# Side-chain edits in a minibinder against a pentatricopeptide repeat protein

The target was a pentatricopeptide repeat-containing protein from rosids, possibly a single domain of it. Its site was a mostly helical surface bearing charged, polar and aromatic side chains.

Target sequence: MKESGSKPSTSTLNILINEYAKVDGAIESTKLLELMSQEENIQPNDRTYNHLVKAWCNRKNIKEARNVVYKMLASSGIYPNVVMYNTIARAYAEVAKTYKAEQMIFEMQTNKVAPNECACGIIVSGYSKEGNTTDALRFVYRMKELGL

Starting minibinder, 93 residues: SEESEEDLIDDLIDRIVVKMQIPIAKFVKSEKKKGDTLDFSSEESAKKVLKKFLEKNKDFLKKHNFDYDFIYNNEEARKKLLIIIKFELRLLN

The binder faced the site mainly with helices 1 and 4. Each mutant was made from the running best and compared with it. All structures and outcomes came from computational prediction, and none was measured in a laboratory.

## 1. V18M

Binder V18, in helix 1, lay against target E102 and formed a backbone hydrogen bond with target R138. The edit to methionine was a predicted loss, and the starting design was kept. The mutant could not be placed reliably on the target. The longer side chain may have fitted poorly among the neighbors it had in this design.

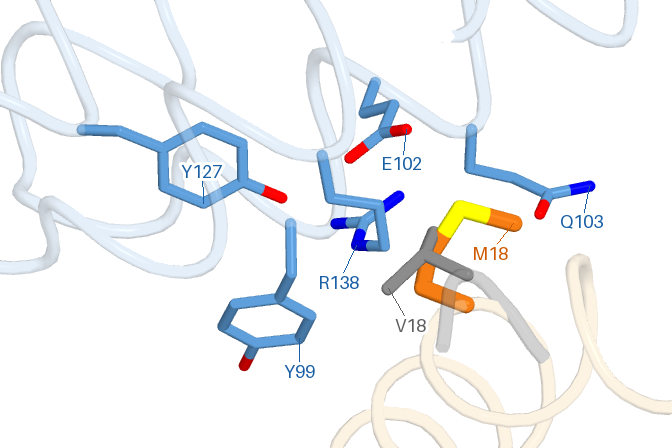
V18M, with the old side chain in gray, the new one in orange, and target Y99, E102, Q103, Y127 and R138 in blue. Throughout, dashed lines are the polar contacts of just the one model drawn; the discussion ignores those that don't recur across predictions.

## 2. R15K, I83K and I84M

Binder R15, in helix 1, rested on target Y99. In helix 4, I83 grazed target F106 and T110, and I84 sat against F106. The triple mutant came out ahead in the prediction and became the running best.

K15 and M84 retained their predecessors' partners, while K83 settled against target T110. Elsewhere, binder D11, D14 and Q21 gained packing with target K100, Q103 and R142, respectively. D14 lost contact with target Y99, and binder R90 no longer lay near the like-charged target K112. Closer packing and less repulsion may have helped, but no single edit could be credited.

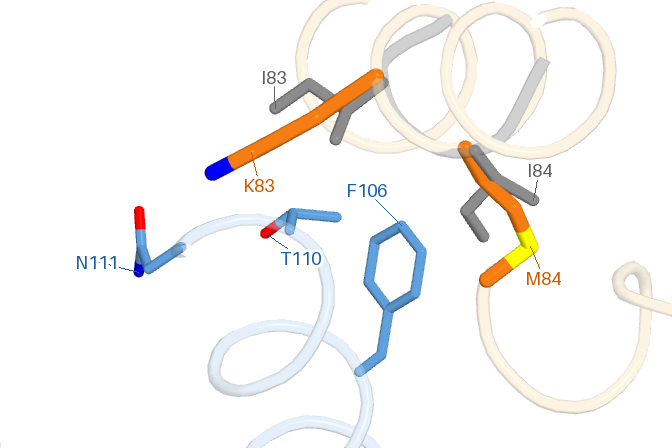
I83K and I84M with target F106, T110 and N111.

## 3. D11M

Binder D11, in helix 1, lay against target K97 and K100 and formed salt bridges with both. Methionine here was predicted to destabilize the complex severely and was discarded. No dependable binding geometry emerged, probably because a neutral side chain could not pair with the lysines.

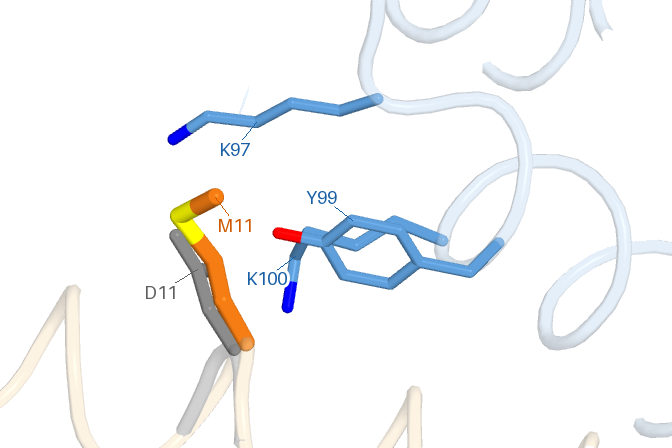
D11M laid onto the earlier design's pose, with target K97, Y99 and K100.

## 4. E88K

In helix 4, binder E88 formed a salt bridge with target R142. Reversing its charge was computed to be highly unfavorable, so glutamate stayed. K88 put a positive charge beside the arginine, and this exchange of attraction for repulsion was the likely cause. Binder Q21 also traded its contact with R142 for a hydrogen bond to target E102.

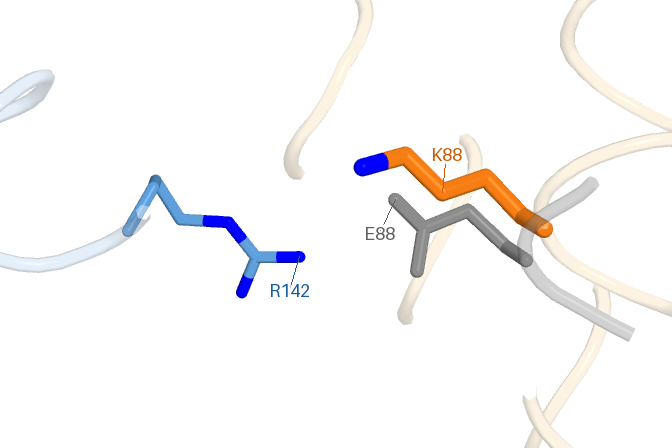
E88K with target R142.

## 5. D7K

Binder D7, early in helix 1, was paired with target K63 in a salt bridge. The lysine mutant was far inferior by the score and was dropped. Its position on the target was uncertain, but a lysine facing another lysine would plausibly repel where aspartate had attracted.

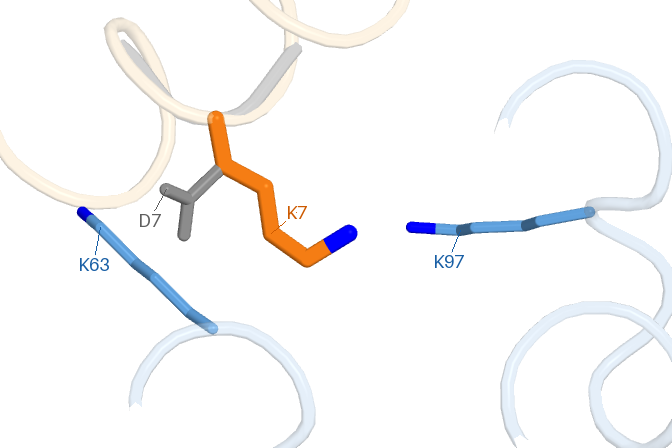
D7K superimposed on the earlier design's pose, with target K63 and K97.

## 6. E88D

This edit shortened binder E88, the salt-bridge partner of target R142, by one methylene group. The prediction was essentially unchanged, and the running best stood. D88 still formed the bridge, and binder D14 regained contact with target Y99. The flexible arginine could apparently reach a carboxylate at either length.

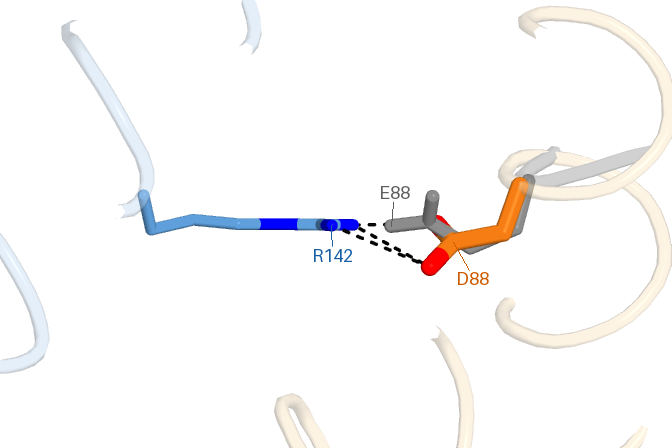
E88D with target R142.

## 7. E3I

Binder E3, in the loop before helix 1, made a salt bridge with target K97. Isoleucine came out behind in the prediction and was not adopted. I3 had no persistent contact with the target, suggesting that the charge pair had contributed even from a terminal loop.

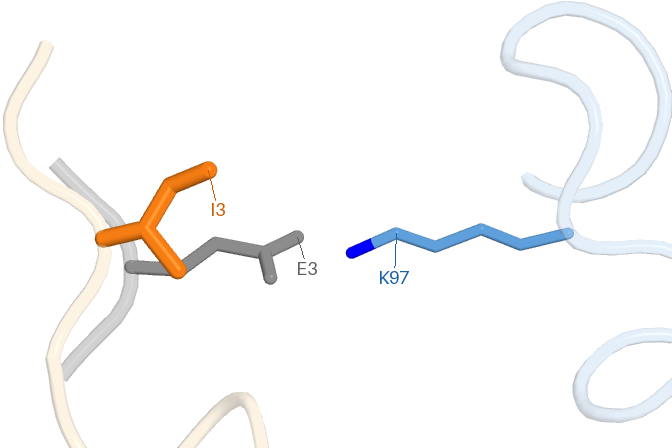
E3I with target K97.

## 8. E88S

Binder E88, bridged to target R142, was replaced with a small, polar serine. The result was a large predicted loss, and the edit was set aside. S88 only brushed the arginine, probably lacking both the charge and the reach to hold it. Elsewhere, binder D11 lost its packing against target K100, and binder Q21 gained a hydrogen bond to target E102.

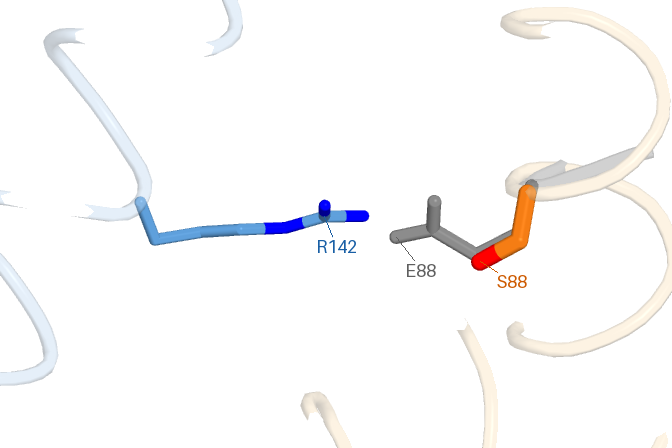
E88S with target R142.

## 9. K29R

Binder K29, late in helix 1, formed a salt bridge with target E145. The arginine mutant was about level by the score, so lysine remained. R29 preserved the bridge but also approached the positive target R142, which may have offset any benefit from its broader charged group.

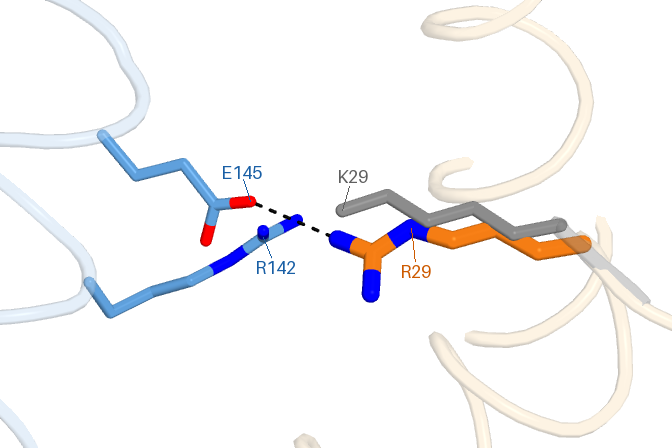
K29R with target R142 and E145.

## 10. F87S

The ring of binder F87, in helix 4, lay across target F106, Q109 and T110. Serine was computed to be unfavorable and was not carried forward. S87 touched only F106. A large nonpolar side chain likely suited this patch because it buried more of the surface.

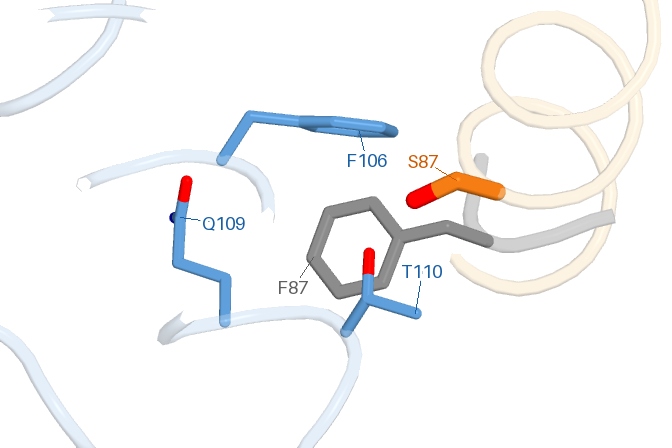
F87S with target F106, Q109 and T110.

## 11. Q21S

Binder Q21, in helix 1, leaned against target R142. The edit to serine was predicted to stabilize the complex, and this mutant became the running best. S21 formed a hydrogen bond with target R138, while neighboring binder I22 came against R142. The smaller residue may have let the helix seat better while supplying a well-placed hydroxyl.

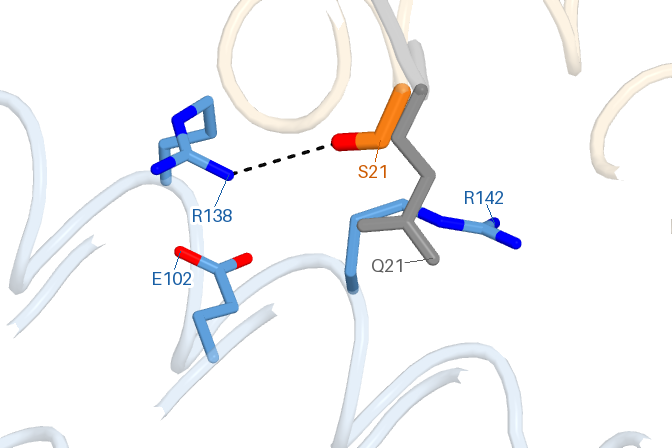
Q21S with target E102, R138 and R142.

## 12. D14Q

Binder D14, in helix 1, contacted target K100 and Q103 and made a salt bridge with the lysine. Glutamine fell far behind in the prediction, and aspartate was retained. The mutant gave no trustworthy arrangement of the complex. Loss of the negative charge was a likely reason, although the added length could also have mattered.

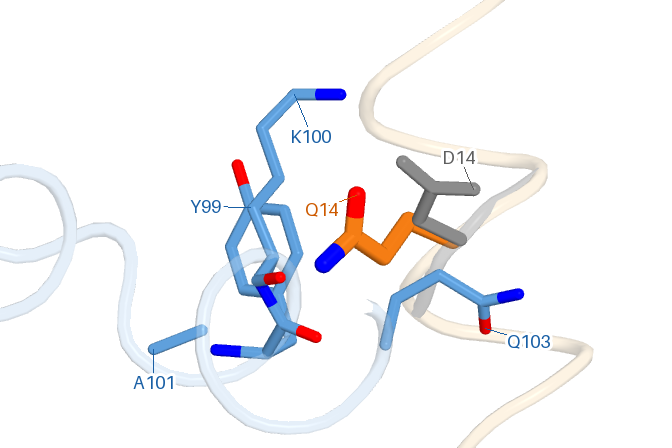
D14Q laid onto the earlier design's pose, with target Y99, K100, A101 and Q103.

## 13. E88Q

Binder E88, still paired with target R142, was exchanged for its amide counterpart. This was predicted to destabilize the complex greatly, leaving the running best unchanged. Q88 made a hydrogen bond to R142 in place of the salt bridge. Because glutamine nearly matches glutamate in shape, and only aspartate had been tolerated here, negative charge appeared to be the requirement.

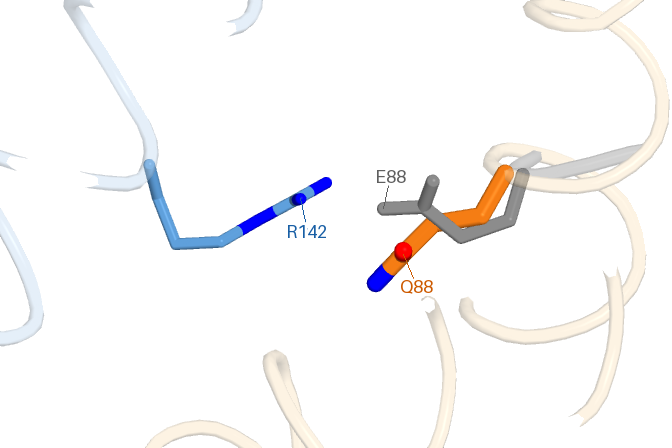
E88Q with target R142.

## 14. V18M

The edit from mutant 1 was now made in a binder carrying R15K, Q21S, I83K and I84M. Here V18 touched target Y99, E102 and Q103 and had a backbone hydrogen bond with target R138. Methionine gave a predicted gain and entered the running best.

M18 kept those contacts except the one with Y99, and binder K19 gained packing against target D135. The contacts did not clearly explain the reversal. Q21S, about one helical turn away, might have made room for methionine, but its influence was not separated from that of the other edits.

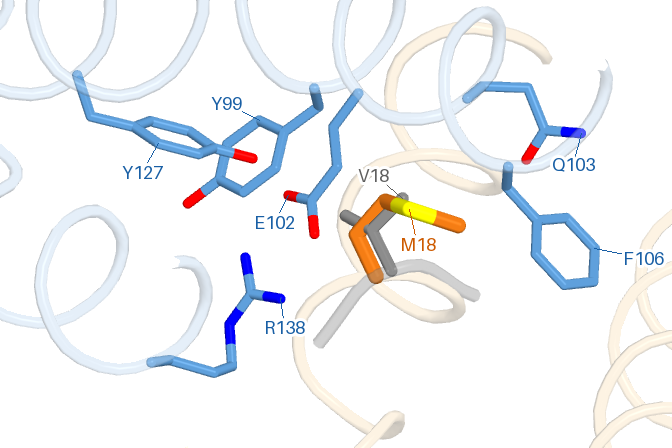
V18M with target Y99, E102, Q103, F106, Y127 and R138.

## 15. A25L, K29R and S42T

In helix 1, binder A25 lightly touched target R142, and binder K29 was bridged to target E145. Binder S42, in a loop, had no lasting target contact. Together the edits made no clear difference to the prediction and were not kept.

L25 lay against target E145 and L146. R29 kept the bridge and added packing against E145 and a hydrogen bond to its backbone, while T42 stayed off the interface. However, binder K80 neared the like-charged target R66, and binder D14 and K19 lost packing with target Y99 and D135, respectively. These effects may have canceled out.

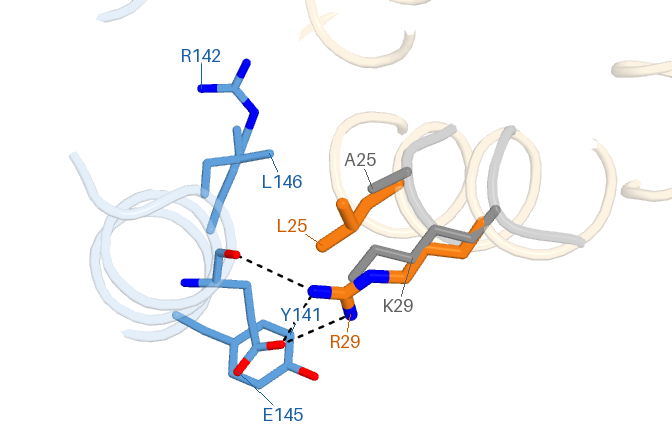
K29R and A25L with target Y141, R142, E145 and L146.

## The final design and the target's preferences

Mutant 14 was the overall best, carrying R15K, V18M, Q21S, I83K and I84M. It was far superior to the starting design by the score, and its interface was predicted with confidence.

Final sequence: SEESEEDLIDDLIDKIVMKMSIPIAKFVKSEKKKGDTLDFSSEESAKKVLKKFLEKNKDFLKKHNFDYDFIYNNEEARKKLLKMIKFELRLLN

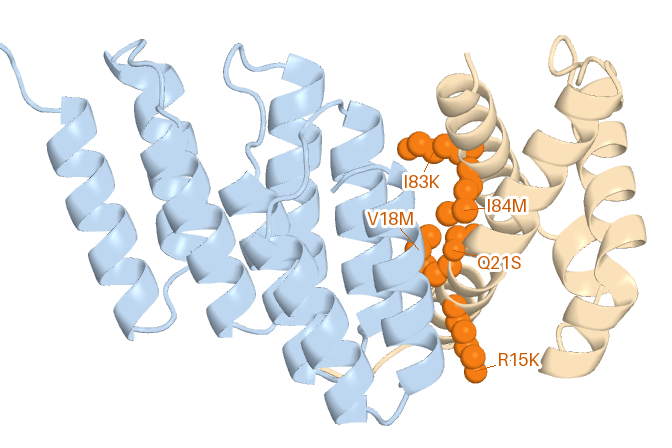
The whole final complex, with the target in pale blue, the binder in pale orange and the side chains that differ from the start as orange spheres.

Above all, the predictions favored acidic binder residues opposite the target's positive charges: E3 facing K97, D7 facing K63, D11 facing K97 and K100, D14 facing K100, and either glutamate or aspartate at position 88 facing R142. Binder D10 and K19 also formed salt bridges, with target K100 and D135 respectively, but were never edited. At binder position 29, lysine and arginine served about equally opposite target E145.

Around target F106 and T110, the predictions favored a bulky ring at binder position 87. K83 and M84 packed alongside it, though they were supported only as a set with K15. In helix 1, a small hydrogen-bonding residue was preferred at position 21, and methionine at position 18 was preferred only with the other retained edits present. The changes to avoid, by these predictions, were neutralizing or reversing the interface acids and reducing F87 to a small polar side chain.